# Mutations in a minibinder directed at an N-acetyltransferase family protein

Target, an N-acetyltransferase family protein from the Bacteroidota/Chlorobiota group: MIIRNALEEDIPHILNIINEAIINTTSVYDYAPRTLQTQTEWFNKKINDNMPVVVGEIDGKVIAFGSYGIFRPWEGYRFSVEHSVYVDKNHRGKGLGKKLLKQLIEKAKLQGYHTMIAGIDATNLASISLHEKFGFKEAGRFKEVGHKFNTWLDLVFMQLML

Starting minibinder: NDFTEEETNKLIIKFLVEFIDNSDEVTEEAIEKARKKIKKTLGKMGASDKFIKKFFKEFKKQLKILEAYLN

Structure prediction before any mutation:
């Protein structure tokens, strides 16, 4: 298994992974699958903003990705990042989520960020537990701020001081 | 319910974190040990057998997801 910086050629694979999450999970609150154009714009913005996009490979196949960006768009938040990690559903159980998160934390420290935030569906107790193992602490909860699959969703924010 | 949803979720997280702190692998033996500890702890807290069985079912579900992140 290899973890590396993403290249432009990885964008279609990243797109497939995020679209599975959009269609089938509450890990992301979008409803419609993204297009290759939209995902390419996302990637270019990450590069232009000097934000990492990392991928995980098994046997030459990209099956996971992670990134972070500024938590909120105002200048006072410039030292605070929010991360996301996604693993292809057919390759879960290979430790990729843990390894990607670890590398994103290390990259954020090297770039001089002060804190990292994760927004996690409140019913995803496993993800909350994983983040606690990495030293994240619950910073807040919003009741029924999301709506997907005809149900209201609570959102937990967890925070790591870097 | 013997506990609120929030109390139940916090307890599940506590048992999940404890499990991965004490076990390198998710084995049937480790799961059975966790089941006995959950039953004993929740029983002392006054939880019904019905609640304990539902709790353990959710614990196992979340443990499988967590194993995917860790290993």
């Amino acid at each position: 298994m290899i973890i590396r910086n993403a290249l432009e050629e990885d964008i279609p694979h990243i797109l497939n992974i995020i679209n599975e999450a959009i269609i089938n999970t509450t890990s992301v609150y979008d409803y419609a699958p993204r297009t290759l154009q939209t995902q390419t714009e996302w990637f270019n913005k990450k590069i232009n903003d000097n934000m990492p996009v990392v991928v995980g490979e098994i046997d030459g196949k990209v099956i996971a990705f992670g990134s972070y960006g500024i938590f909120r768009p105002w200048e006072g938040y410039r030292f605070s990042v929010e991360h996301s990690v996604y693993v292809d559903k057919n390759h879960r159980g290979k430790g990729l989520g843990k390894k990607l998160l670890k590398q994103l934390i290390e990259k954020a420290k090297l770039q001089g960020y002060h804190t990292m935030i994760a927004g996690i569906d409140a019913t995803n107790l496993a993800s909350i537990s994983l983040h606690e193992k990495f030293g994240f602490k619950e910073a807040g909860r919003f009741k029924e701020v999301g709506h997907k699959f005809n149900t209201w969703l609570d959102l937990v924010f967890m925070q790591l001081m870097l | 319910n013997d506990f609120t949803e929030e109390e139940t979720n916090k307890l599940i997280i506590k048992f999940l974190v404890e499990f991965i702190d004490n076990s390198d692998e998710v084995t049937e033996e480790a799961i059975e040990k966790a089941r006995k500890k959950i039953k004993k702890t929740l029983g002392k807290m006054g939880a019904s057998d019905k609640f304990i069985k539902k709790f353990f079912k959710e614990f196992k579900k979340q443990l499988k997801i967590l194993e995917a992140y860790l290993n």

All structures and binding effects described here were predicted from modelled interfaces, not measured.

## Round 1: L16F, A68M and Y69R

Judged against the starting design, the L16F/A68M/Y69R variant's predicted hold on the target was looser. Binder L16 had rested on target L125 and S129, A68 on target R92, and Y69 on target A126, S127 and L130. The variant could not be placed reliably, so its contacts offered no explanation.

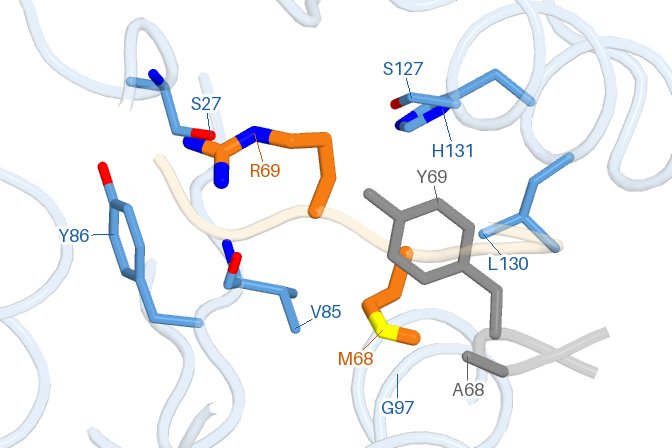
Y69R and A68M overlaid on the earlier pose near target Y86 and L130, with old side chains gray, new ones orange and target residues blue. Dashes in these pictures mark polar contacts in a single prediction; a bond that most other predictions lack is treated as absent in the text.

## Round 2: N9Q, I12K and A68L

With N9Q, I12K and A68L, the binder was expected to bind less tightly. Binder N9 and I12 had both lain against target L125. A charged lysine may have suited that hydrophobic neighbour poorly, but no dependable pose emerged to test the idea.

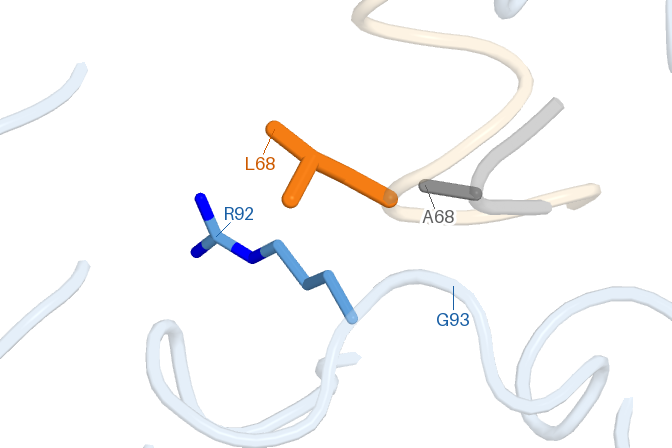
A68L overlaid on the earlier pose, beside target R92 and G93.

## Round 3: N9D, E67D and Y69N

The N9D/E67D/Y69N variant was predicted to bind far more avidly than the starting design, and all three mutations were carried forward. The pose shifted. Binder N69 left the tyrosine's site to lie against target S27 and Y86, hydrogen bonding with S27, V87 and N124. Binder D67, unlike the unengaged glutamate, hydrogen bonded to the backbone of target G95 and K98, while binder D9 stayed on target L125.

Binder L70 also gained a backbone hydrogen bond with target V85. Short polar side chains plausibly helped the C-terminal tail settle against the target's backbone, although no single mutation could be credited.

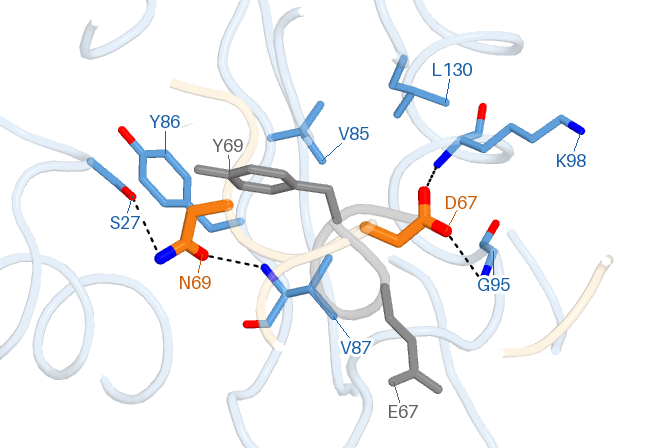
Y69N and E67D near target S27, Y86, G95 and K98, with the old binder overlaid on the new pose.

## Round 4: I13T

I13T gave a looser predicted binder than the best design so far. In the binder's first helix, I13 had covered target L125, I128 and S129. Threonine touched only S129, and a new backbone hydrogen bond there apparently did not repay the lost hydrophobic packing.

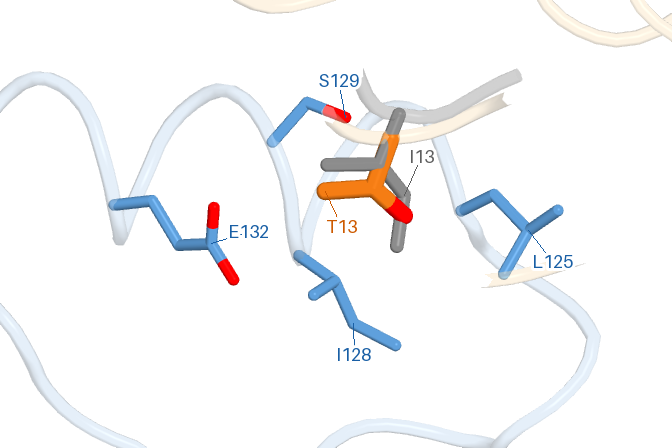
I13T beside target L125, I128, S129 and E132.

## Round 5: N22K

For the binder carrying N22K, predicted association was on par with the best design so far, and the mutation was not kept. Neither side chain at this first-helix position made lasting contact with the target, which probably explained the tolerance of added charge.

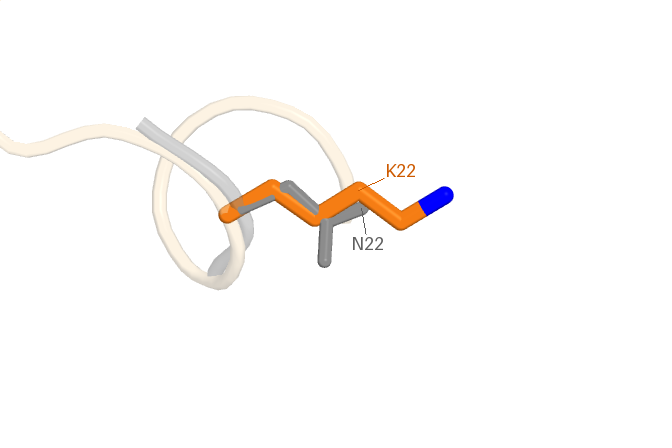
N22K, with no target residue near enough to be drawn.

## Round 6: I13Y, K64T and L66I

Against the best design so far, the I13Y/K64T/L66I variant's modelled hold was far looser. Binder K64 had only grazed target R92, whereas L66 had sat on target A126 and I13 on target L125, I128 and S129. Tyrosine may have been too bulky there, but without a reliable pose the cause remained open.

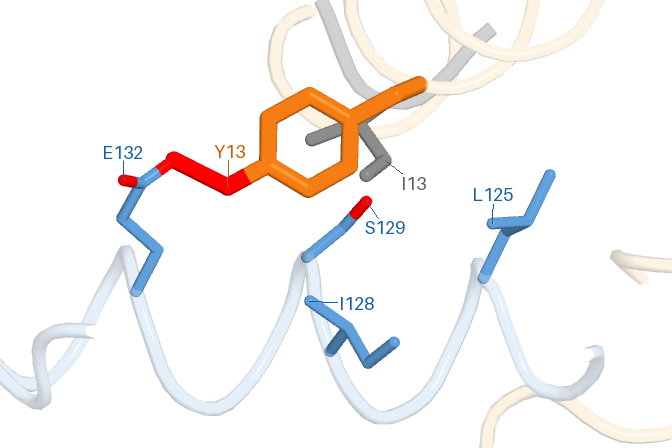
I13Y beside target L125, I128, S129 and E132.

## Round 7: L66M

With L66M, the binder was expected to bind less tightly. At the base of the binder's tail, methionine kept leucine's contact with target A126 but lost its backbone hydrogen bond with target G93. Despite new hydrogen bonds from binder D67 and N71, the more flexible side chain may have anchored the tail less well.

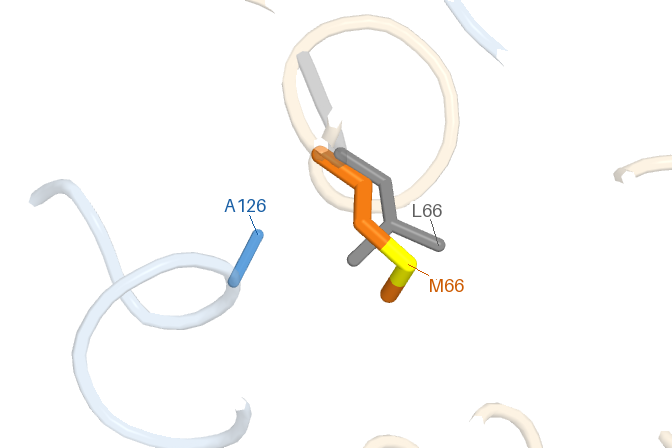
L66M beside target A126.

## Round 8: L70V

The L70V variant was predicted to bind less avidly than the best design so far. Binder L70 had nestled among target V85, G97, L101, L130 and H131. Valine kept the backbone hydrogen bond with V85 but packed only against target A118, and binder N71 lost its contacts with target H83 and S84. The shorter side chain seemed unable to fill this largely hydrophobic pocket.

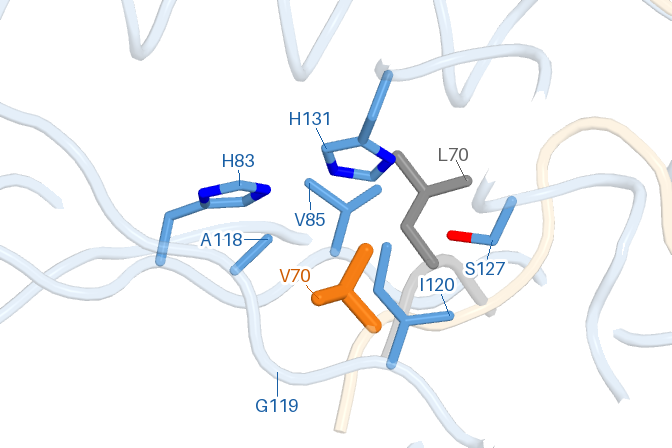
L70V among target V85, A118, S127 and H131.

## Round 9: K37E, D67E and N69Y

K37E, D67E and N69Y together gave a far looser predicted binder. Binder position 37, in the second helix, remained unengaged. Binder E67 merely brushed target K94 and G95, losing aspartate's hydrogen bonds. Binder Y69 found new partners, including target E20 and R92, but gave up the bonds to target V87 and N124. Restoring both original tail residues thus appeared to undo the polar anchoring.

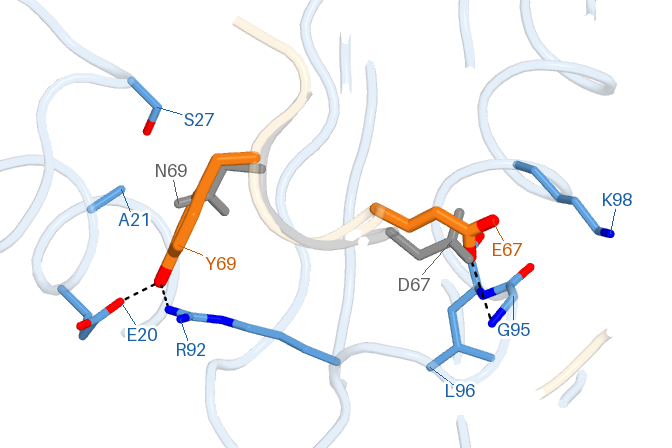
N69Y and D67E near target E20, A21, R92 and G95.

## Round 10: A68G

For the binder carrying A68G, predicted association was favored over the best design so far, and the mutation was retained. Alanine had pressed on target R92, whereas glycine only skimmed target V85, V87, R92 and G97. Binder D67 gained a backbone hydrogen bond with target G97, and binder N71 gained bonds with target G119 and N124, although binder N69 lost its bond to target S27. Glycine's small size and backbone freedom probably let its neighbours seat better.

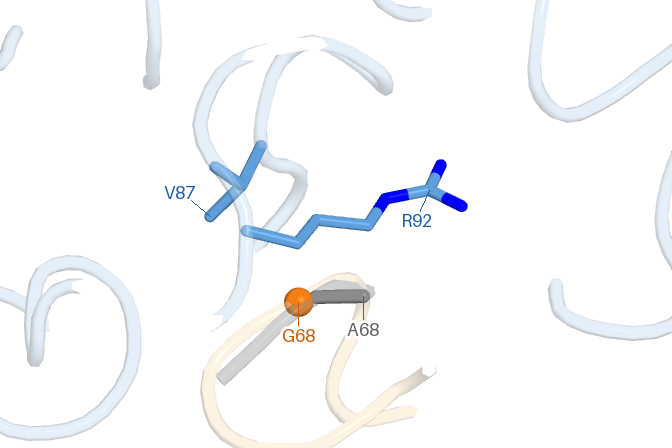
A68G beside target V87 and R92.

## Round 11: I20M, S23N and E58K

Judged against the best design so far, the I20M/S23N/E58K variant's predicted hold was firmer, and all three mutations were adopted. Binder M20 kept isoleucine's contacts with target S129 and K133 and also touched target L130. Binder N23 remained unengaged, and K58 newly grazed target L125. Methionine's longer reach was a plausible contributor, but was not tested alone.

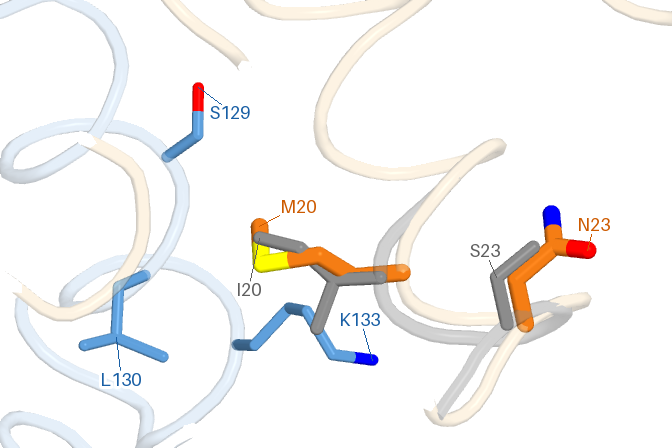
I20M and S23N, shown with target S129, L130 and K133.

## Round 12: L66K

With L66K, the binder was expected to bind less tightly. Lysine preserved the backbone hydrogen bond with target G93 but no longer packed on target A126. Methionine had shown the converse defect, suggesting that leucine was preferred because it supported both interactions.

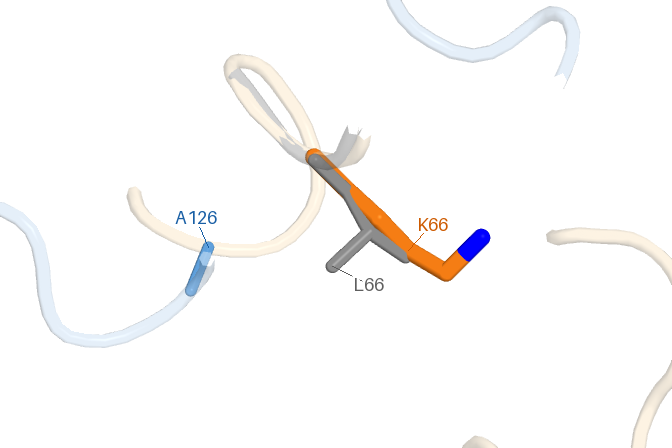
L66K beside target A126.

## Round 13: E25D, G68A and N69Y

The E25D/G68A/N69Y variant was predicted to bind far less avidly than the best design so far. Binder loop position 25 stayed unengaged, and A68 returned to target R92 and G93. In a shifted pose, binder Y69 lay on target G97 and L130, abandoning asparagine's bonds to target V87 and N124. Binder L66 and D67 also lost backbone hydrogen bonds, suggesting that the added bulk displaced the tail.

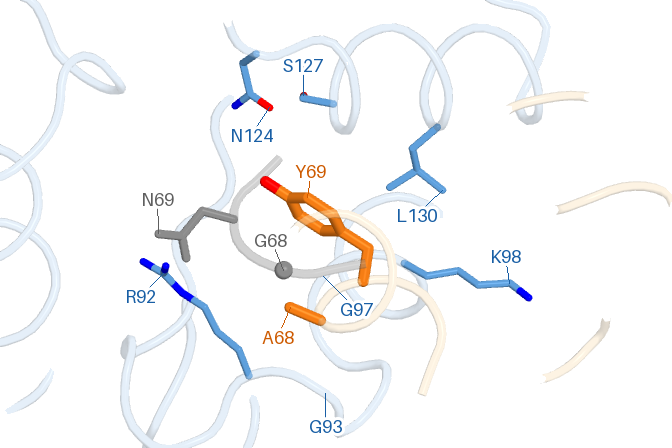
N69Y and G68A near target R92, G93, G97 and L130, with the old binder overlaid on the new pose.

## Round 14: D9G, I13V and L70V

D9G, I13V and L70V together gave a far looser predicted binder. Binder G9 scarcely reached target L125, V13 lost target I128, and V70 lost target G97, L101 and L130 while keeping its backbone hydrogen bonds. Each mutation shortened a side chain, so the thinner packing may have been cumulative.

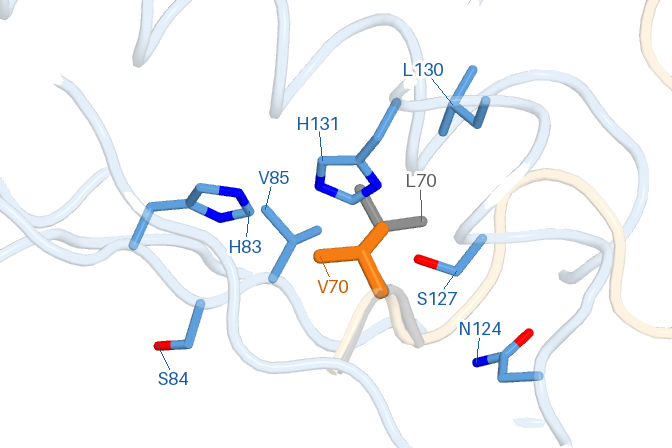
L70V among target V85, S127, L130 and H131.

## Round 15: I12V, L16W and D67Y

For the binder carrying I12V, L16W and D67Y, predicted association was strongly disfavored relative to the best design so far. Binder I12 and L16 had packed against target L125, and D67 against target G95. The large aromatic rings may have crowded these sites, but the pose was too uncertain to tell.

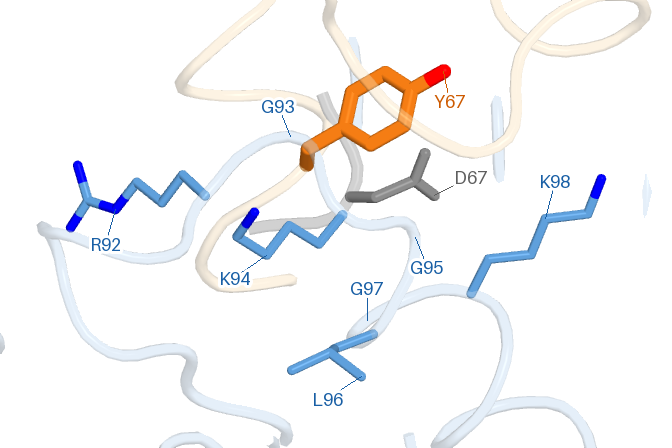
D67Y beside the target segment from R92 to K98.

## Round 16: D9E, D67A and L70V

Against the best design so far, the D9E/D67A/L70V variant's modelled hold was far looser. Binder E9 stayed on target L125, but in the shifted pose A67 only brushed target R92 and G93, and V70 had no stable partner. Binder N69 also left target S27, Y86 and V87. Weakening two tail anchors at once seemed to release the residue between them.

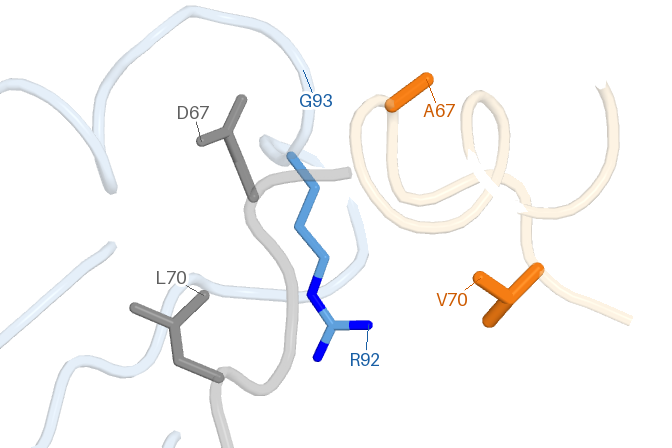
L70V and D67A, shown with target R92 and G93, with the old binder overlaid on the new pose.

## Round 17: V17L, Q62M and D67Y

With V17L, Q62M and D67Y, the binder was expected to bind far less tightly. The pose shifted, and binder L17 added target E132 to valine's contacts with S129 and K133. In the binder's third helix, M62 still touched target L125 but could not reproduce glutamine's hydrogen bonds to the backbone of target T123, L125 and A126. Binder Y67 lost the bond with target G97. These polar losses probably outweighed the added packing.

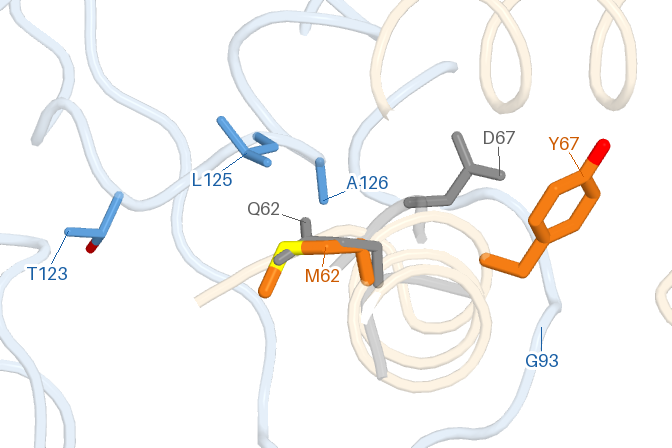
D67Y and Q62M near target G93, T123, L125 and A126, with the old binder overlaid on the new pose.

## Round 18: D9G, K58R and D67E

The D9G/K58R/D67E variant was predicted to bind far less avidly than the best design so far. Binder G9 lost most of its contact with target L125, which R58, like lysine, only grazed. Binder E67 kept the bond with target G97 and added contacts with target G95, K98 and L130. The contacts did not readily explain so large a decline.

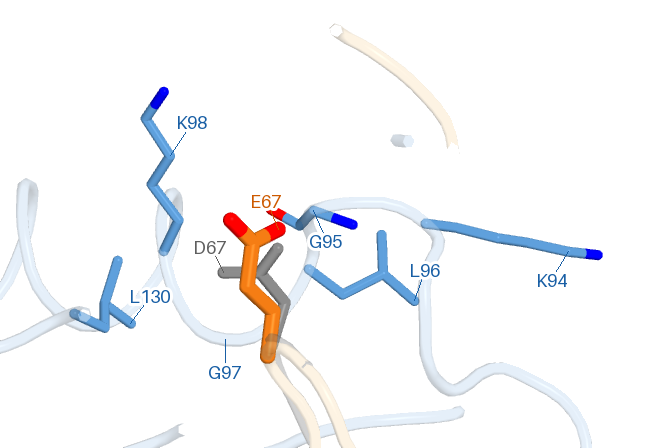
D67E beside target G95, G97, K98 and L130.

## The final design and what the target favors

The best design came from round 11 and carried N9D, I20M, S23N, E58K, E67D, A68G and Y69N. Its interface was modelled with confidence, and it was predicted to bind far more tightly than the starting design.

Final minibinder: NDFTEEETDKLIIKFLVEFMDNNDEVTEEAIEKARKKIKKTLGKMGASDKFIKKFFKKFKKQLKILDGNLN

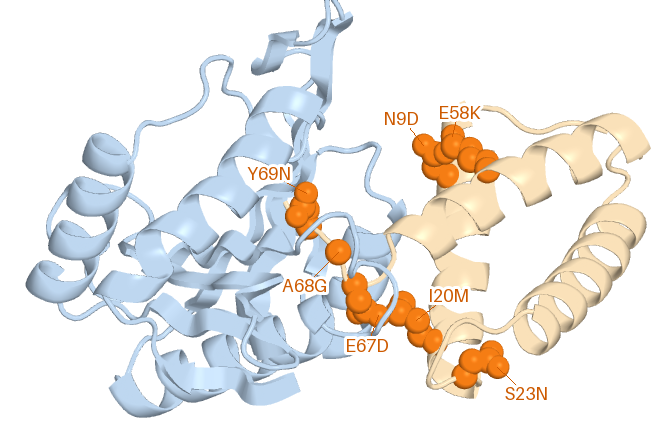
The final complex, with the target pale blue, the binder pale orange and side chains differing from the start as orange spheres.

Along the target helix from L125 to K133, the predictions favored aliphatic packing from binder I12, I13, L16, V17 and M20, with I13 the most directly tested. Binder D21 added a salt bridge to target K133, and Q62 hydrogen bonded to the target backbone around L125.

In the binder's tail, they favored leucine at 66 against target A126, glycine at 68, and leucine at 70 in the pocket formed by target V85, L101, L130 and H131. Short polar residues, D67 and N69, accompanied the largest gain and, with N71, tied the tail to the target's backbone.

The predictions disfavored shortening I13 or L70 and replacing L66 with methionine or lysine. Variants with aromatics at binder positions 13, 16, 67 or 69, or with glycine at 9, also fared poorly, although these mutations were only tested in combination.